Antibody Fv designs against an Acidovorax Spx/MgsR family transcriptional regulator

The target is an Spx/MgsR family transcriptional regulator from Acidovorax: MKQPQITLYGIPNCDTVKKARAWLTTHGLEHQFHDFKKEGVSAERLATWCSTAGLDKVLNRKGTTWRGLTPTQQESAGQLEHALALMQANTSLIKRPIVEWGSETEAQLTVGFSPETWMKHIQPSA

Starting antibody, with heavy (HC) and light (LC) chains each numbered sequentially: VH: EVQLVQSGAEVKKPGESLKISCKGSGYNFTYGFIGWVRQMPGKGLEWMGIIVIRYSYTRYSPSFQGQVTISADKSITTAYLQWSSLKASDTAMYYCARFFFLAPGGMKILWGQGTLVTVSS VL: DIVMTQTPLSSPVTLGQPASISCRSSQSVVSGNGRTSLSWLQQRPGQPPRLLIYEVSNRDSGVPDRFSGSGAGTDFTLKISRVEAEDVGVYYCMQHEWMTVTFGGGTKVEIK

All structures and binding effects here are computed predictions, not measurements.

Design 1. Is the HC Tyr57Gln variant predicted to bind more strongly than the starting antibody? Prediction: No, it appears comparable. In CDR-H2, the tyrosine lies against target Leu80 and Glu81, whereas glutamine hydrogen-bonds to Glu81. That bond and new contacts in other loops may offset the lost packing. The start remains the best design so far.

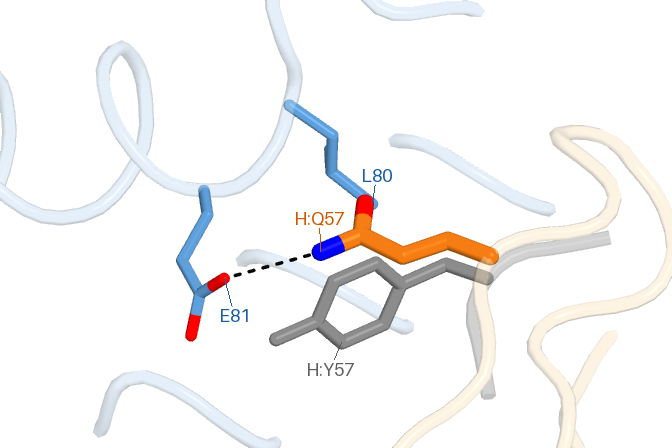
HC Tyr57Gln, with the old side chain in gray, the new one in orange, and target Leu80 and Glu81 in blue. Dashes in these pictures mark polar contacts in a single prediction; the discussion ignores those that don't recur across predictions.

Design 2. Is the effect of HC Phe33Gly + LC Arg35Gln on affinity enhancing, neutral or detrimental? Prediction: Strongly detrimental. Beforehand, HC Phe33 only grazes target Glu44 and Thr48, and LC Arg35 has no lasting contact. The variant cannot be placed reliably on the target, so contacts do not explain the loss. Neither replacement is kept.

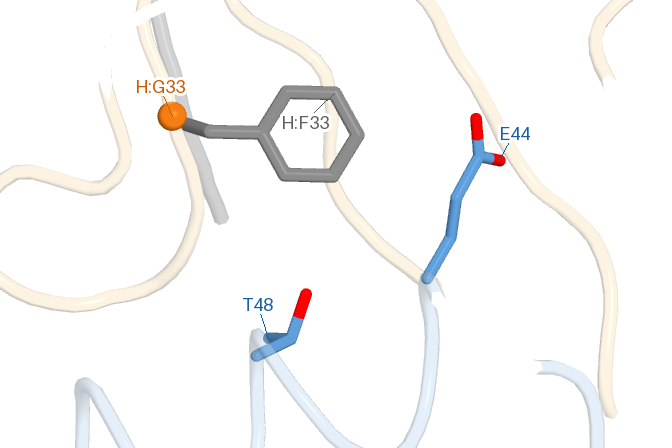
HC Phe33Gly with target Glu44 and Thr48.

Design 3. Does HC Tyr55Gly bind more tightly than the best design so far? Prediction: No, far less tightly. This CDR-H2 tyrosine packs against target Cys50 and Leu80 and hydrogen-bonds to the backbone of target Leu55. With glycine, no dependable binding arrangement emerges, suggesting that the ring and its hydroxyl anchor the loop. Tyrosine stays.

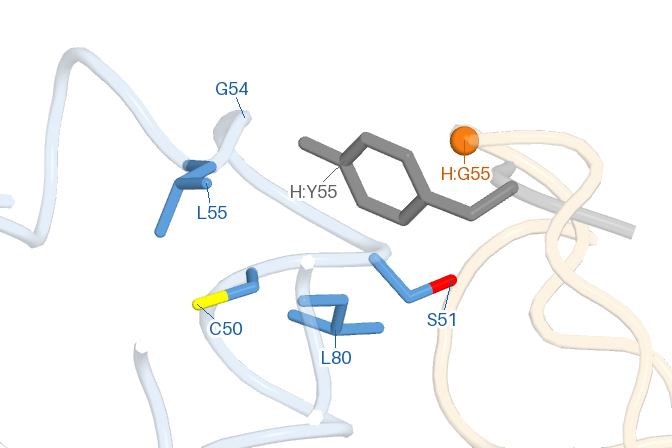
HC Tyr55Gly with target Cys50, Leu55 and Leu80.

Design 4. Could HC Tyr57Gly + HC Phe101Lys cost the antibody some grip? Prediction: Yes, the grip loosens greatly. Glycine gives up the packing against target Leu80 and Glu81. In CDR-H3, phenylalanine rests on target Glu44, while lysine only brushes target Thr48, Thr105 and Glu106. Losing either aromatic surface could be responsible, and the pair is discarded.

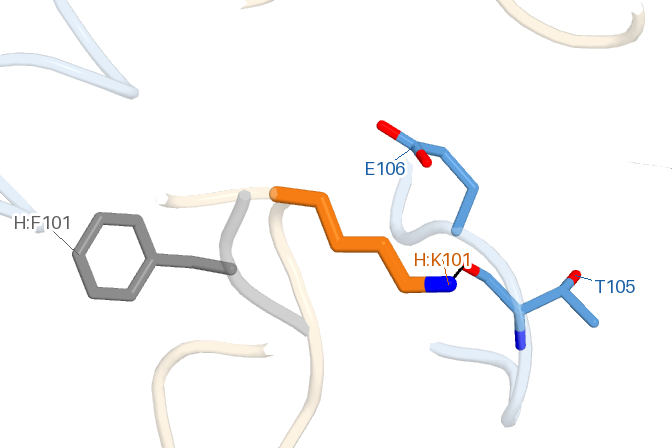
HC Phe101Lys with target Thr105 and Glu106, the old binder laid onto the new pose.

Design 5. Does HC Arg54Leu + HC Gly106Pro damage binding? Prediction: It does; binding suffers. Leucine preserves arginine's packing against target Ser51 but cannot reproduce its hydrogen bonds to the backbone of target Ser51 and Thr52. Proline loses glycine's faint contact with target Arg45. The missing bonds are a plausible cause, though proline could also constrain CDR-H3. Neither is kept.

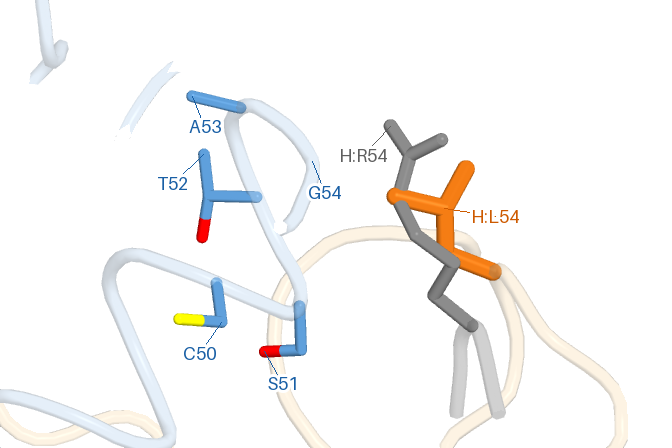
HC Arg54Leu with target Cys50 through Gly54.

Design 6. Is LC Asn33Asp + LC Met99Phe a good or bad idea for binding? Prediction: A good idea; affinity rises. Aspartate settles against target Val41, which asparagine only skims. In CDR-L3, phenylalanine retains the bond from its backbone to target Glu44 and adds packing against target Ala43, Glu44, Ala47 and Leu84. Covering this largely nonpolar helical surface may help, although the two effects cannot be separated. Both replacements enter the best design so far.

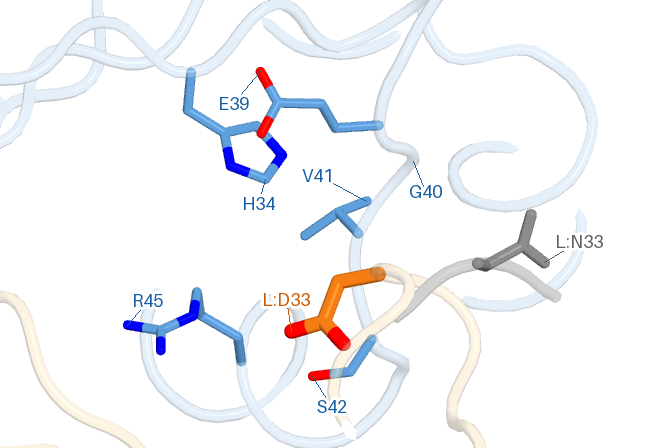
LC Asn33Asp with target Glu39, Val41, Ser42 and Arg45, the old binder laid onto the new pose.

Design 7. Is the HC Phe101Arg + LC Gly32His variant predicted to bind more strongly? Prediction: No, it appears comparable. Phenylalanine packs against target Glu44, Arg45 and Thr48. Arginine gains a salt bridge with target Glu100 and a backbone bond with target Ala107, but lies against the positively charged target Arg45. Histidine trades glycine's backbone bond with target Val41 for packing and a hydrogen bond at target Gln88. Gains and costs may cancel, and neither replacement is kept.

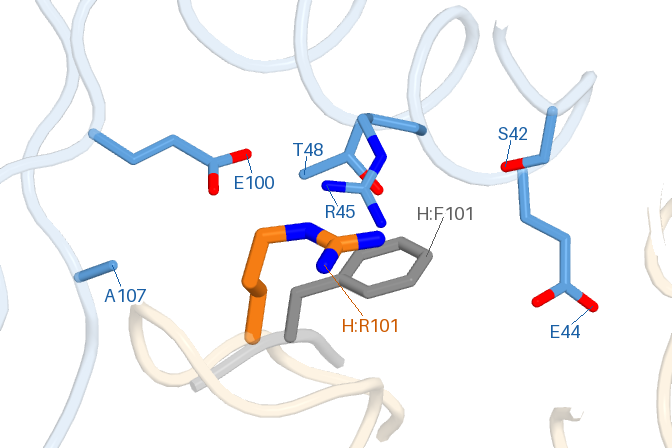
HC Phe101Arg with target Glu44, Arg45, Glu100 and Ala107.

Design 8. Is HC Tyr31Leu + LC Phe99His enhancing, neutral or detrimental for affinity? Prediction: Neutral. Tyrosine contacts target Thr48, Thr52, Glu106 and Ala107; leucine keeps only Thr52 and bonds through its backbone to target Ser51. Histidine exchanges phenylalanine's contacts for a hydrogen bond to target Glu81. Neighboring LC Trp98 takes up packing against target Glu44 and Ala47, perhaps compensating. The pair is not carried forward.

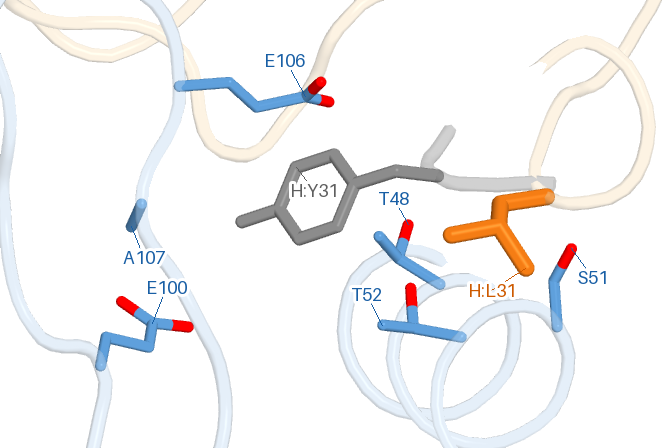
HC Tyr31Leu with target Thr48, Ser51, Thr52 and Glu106.

Design 9. Does HC Tyr31His bind more tightly than the best design so far? Prediction: Yes, more tightly. Of tyrosine's partners, histidine keeps only target Thr52, so its own contacts do not explain the gain. However, the HC Phe101 backbone now bonds to target Arg45, while HC Leu102 packs against target Glu100 and pairs backbones with target Ala107. The change in CDR-H1 may let CDR-H3 sit more closely. Histidine is carried forward.

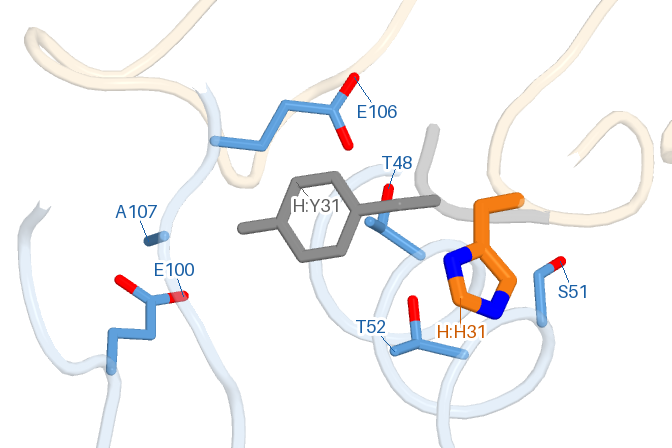
HC Tyr31His with target Thr52, Glu100, Glu106 and Ala107.

Design 10. Could HC Phe33Thr + HC Phe100Asn cost the antibody some grip? Prediction: No, the grip tightens. Threonine gives up packing against target Ala47 and Thr48. Asparagine only skims target Thr105 and Glu106, replacing a ring that rests on target Thr48 and Glu106. Meanwhile HC His31, HC Leu102 and LC Asp33 gain packing against target Ser51, Glu106 and Ser42, respectively. Less bulk may let the surrounding loops fit better. Both replacements are kept, with neither credited alone.

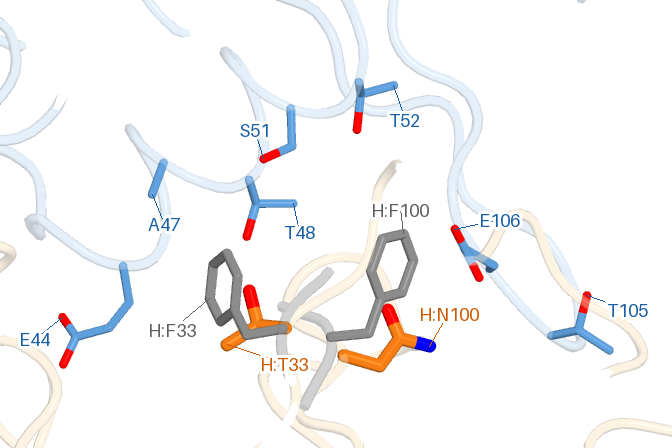
HC Phe33Thr + HC Phe100Asn with target Ala47, Thr48, Thr105 and Glu106.

Design 11. Does HC Arg54Gly damage binding? Prediction: It does; binding suffers badly. Arginine packs against target Ser51 and hydrogen-bonds to its backbone, whereas glycine hardly reaches it. Together with design 5, this suggests that the end of this target helix suits a long hydrogen-bond donor. Arginine stays.

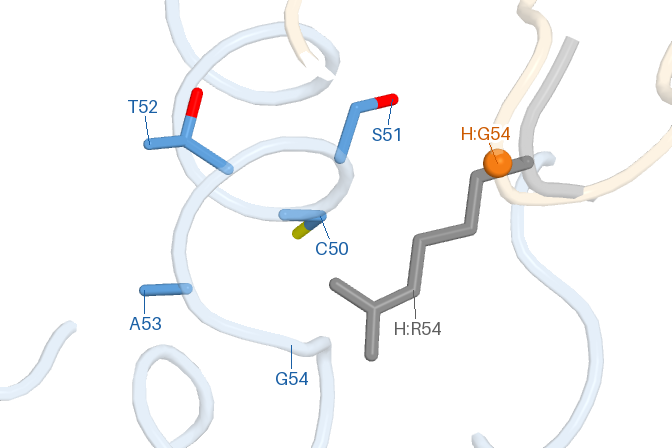
HC Arg54Gly with target Cys50 through Gly54.

Design 12. Is HC Val52Trp + LC Glu97His a good or bad idea for binding? Prediction: A bad idea; binding drops sharply. Valine sits against target Leu80; tryptophan instead meets target Glu44 and Ala47 and hydrogen-bonds to target Thr48. LC position 97 grazes target Glu44 either way. LC Trp98 loses contacts with target Glu81 and Gln88, and LC Phe99 with target Ala47. The bulky indole may displace CDR-L3, though the histidine could contribute. Both are discarded.

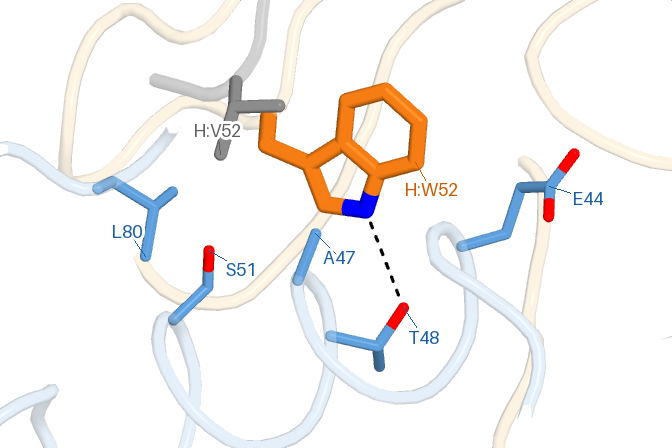
HC Val52Trp with target Glu44, Ala47, Thr48 and Leu80.

Design 13. Is the LC Arg35Phe variant predicted to bind more strongly? Prediction: No, it appears comparable. Phenylalanine removes a positive charge near target Arg45, which it scarcely contacts. LC Asp33 gains a salt bridge with that arginine and a hydrogen bond to target Ser42. These changes look favorable, so the contacts leave the result unexplained. The replacement is not kept.

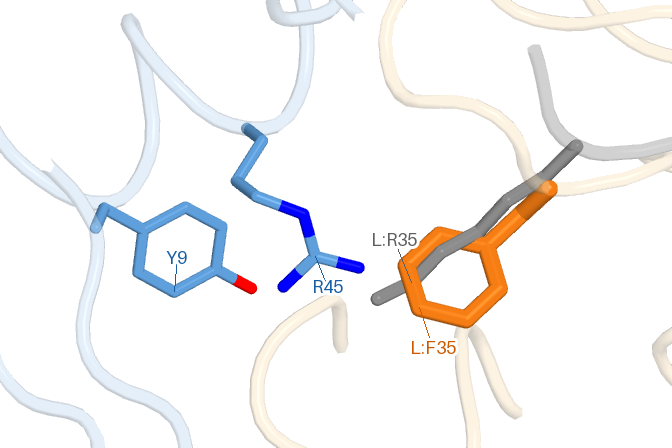
LC Arg35Phe with target Tyr9 and Arg45.

Design 14. Is HC Ala103Gln enhancing, neutral or detrimental for affinity? Prediction: Neutral. Alanine lightly touches target Thr105, and glutamine reaches far enough to hydrogen-bond to its backbone. HC Leu102 loses its packing against target Glu106, which may cancel the benefit. Alanine stays.

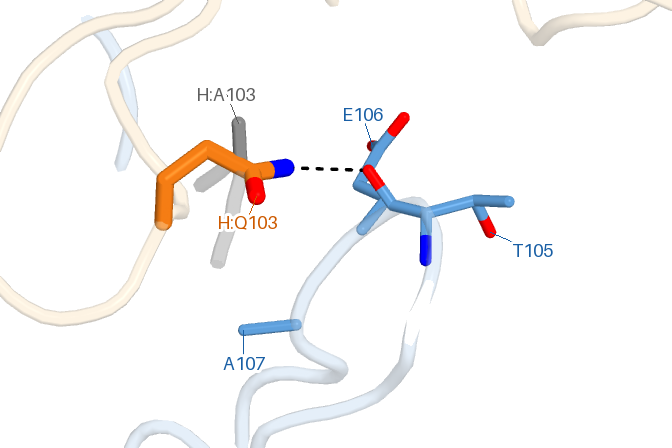
HC Ala103Gln with target Thr105, Glu106 and Ala107.

Design 15. Does HC Tyr55Ile + LC Phe99Ile bind more tightly than the best design so far? Prediction: No, far less tightly. HC Ile55 still meets target Leu80 but loses tyrosine's packing and hydrogen bonds at target Cys50 and Leu55. LC Ile99 gives up phenylalanine's broad contact and only brushes target Ala47 and Leu80. Design 3 makes the tyrosine a likely contributor, though either replacement may matter. Neither is kept.

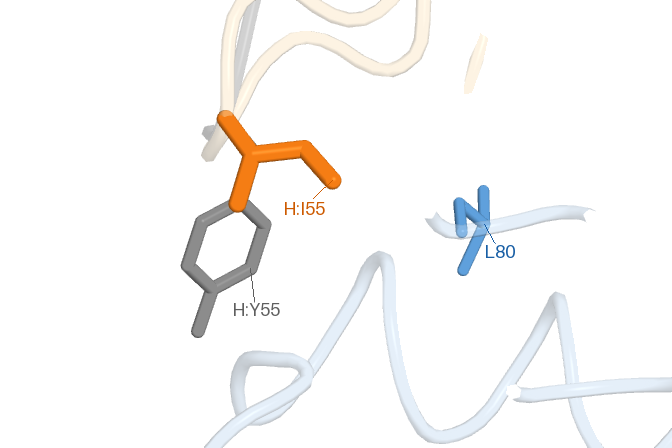
HC Tyr55Ile with target Leu80, the old binder laid onto the new pose.

Design 16. Could LC Trp98Gln cost the antibody some grip? Prediction: No, the grip stays about as before. Glutamine loses tryptophan's packing against target Ala43, Glu81 and Leu84, and the salt bridge from HC Arg59 to target Glu81 also disappears. Hydrogen bonds to target Glu44 and Gln88 survive, suggesting they may matter more here than the large ring. The replacement is not adopted.

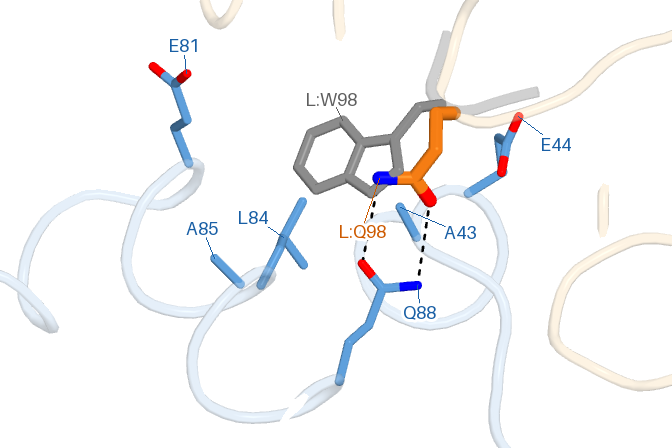
LC Trp98Gln with target Glu44, Glu81, Leu84 and Gln88.

The overall best is design 10, predicted to bind far better than the start. It carries HC Tyr31His + HC Phe33Thr + HC Phe100Asn + LC Asn33Asp + LC Met99Phe.

Final sequence: VH: EVQLVQSGAEVKKPGESLKISCKGSGYNFTHGTIGWVRQMPGKGLEWMGIIVIRYSYTRYSPSFQGQVTISADKSITTAYLQWSSLKASDTAMYYCARFNFLAPGGMKILWGQGTLVTVSS VL: DIVMTQTPLSSPVTLGQPASISCRSSQSVVSGDGRTSLSWLQQRPGQPPRLLIYEVSNRDSGVPDRFSGSGAGTDFTLKISRVEAEDVGVYYCMQHEWFTVTFGGGTKVEIK

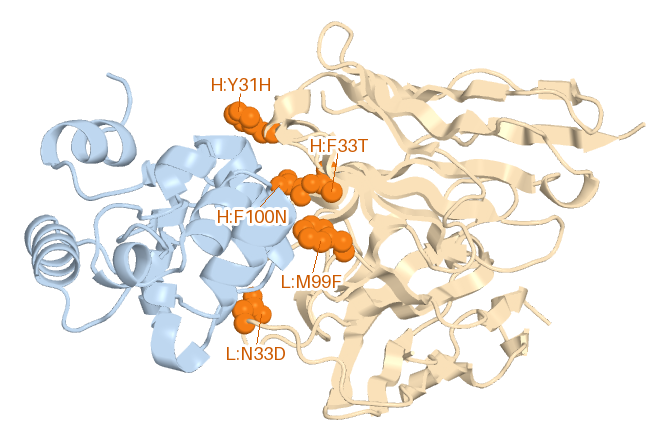
The whole final complex, with the target in pale blue, the antibody in pale orange and side chains that differ from the start as orange spheres.

The predictions favor a binder anchored by CDR-H2. HC Tyr55 supplies a ring and hydroxyl for target Cys50 and Leu55, HC Arg54 donates a hydrogen bond to the backbone of target Ser51, and compact HC Val52 meets target Leu80. In CDR-H3, HC Phe101 and Leu102 provide nonpolar packing and backbone bonds, while HC Arg98 pairs with target Glu106.

Around this core, the predictions favor histidine at HC 31, smaller polar residues at HC 33 and 100 together, and LC Asp33 combined with LC Phe99, whose ring covers target Ala43, Ala47 and Leu84. A hydrogen-bonding glutamine is tolerated at HC 57, HC 103 or LC 98, without a predicted gain.

They argue most directly against glycine at HC 54 or 55. Paired replacements also caution against aliphatic residues at those positions, a bulky residue at HC 52, removing the rings at HC 57 and 101 together, and combining HC Gly33 with LC Gln35.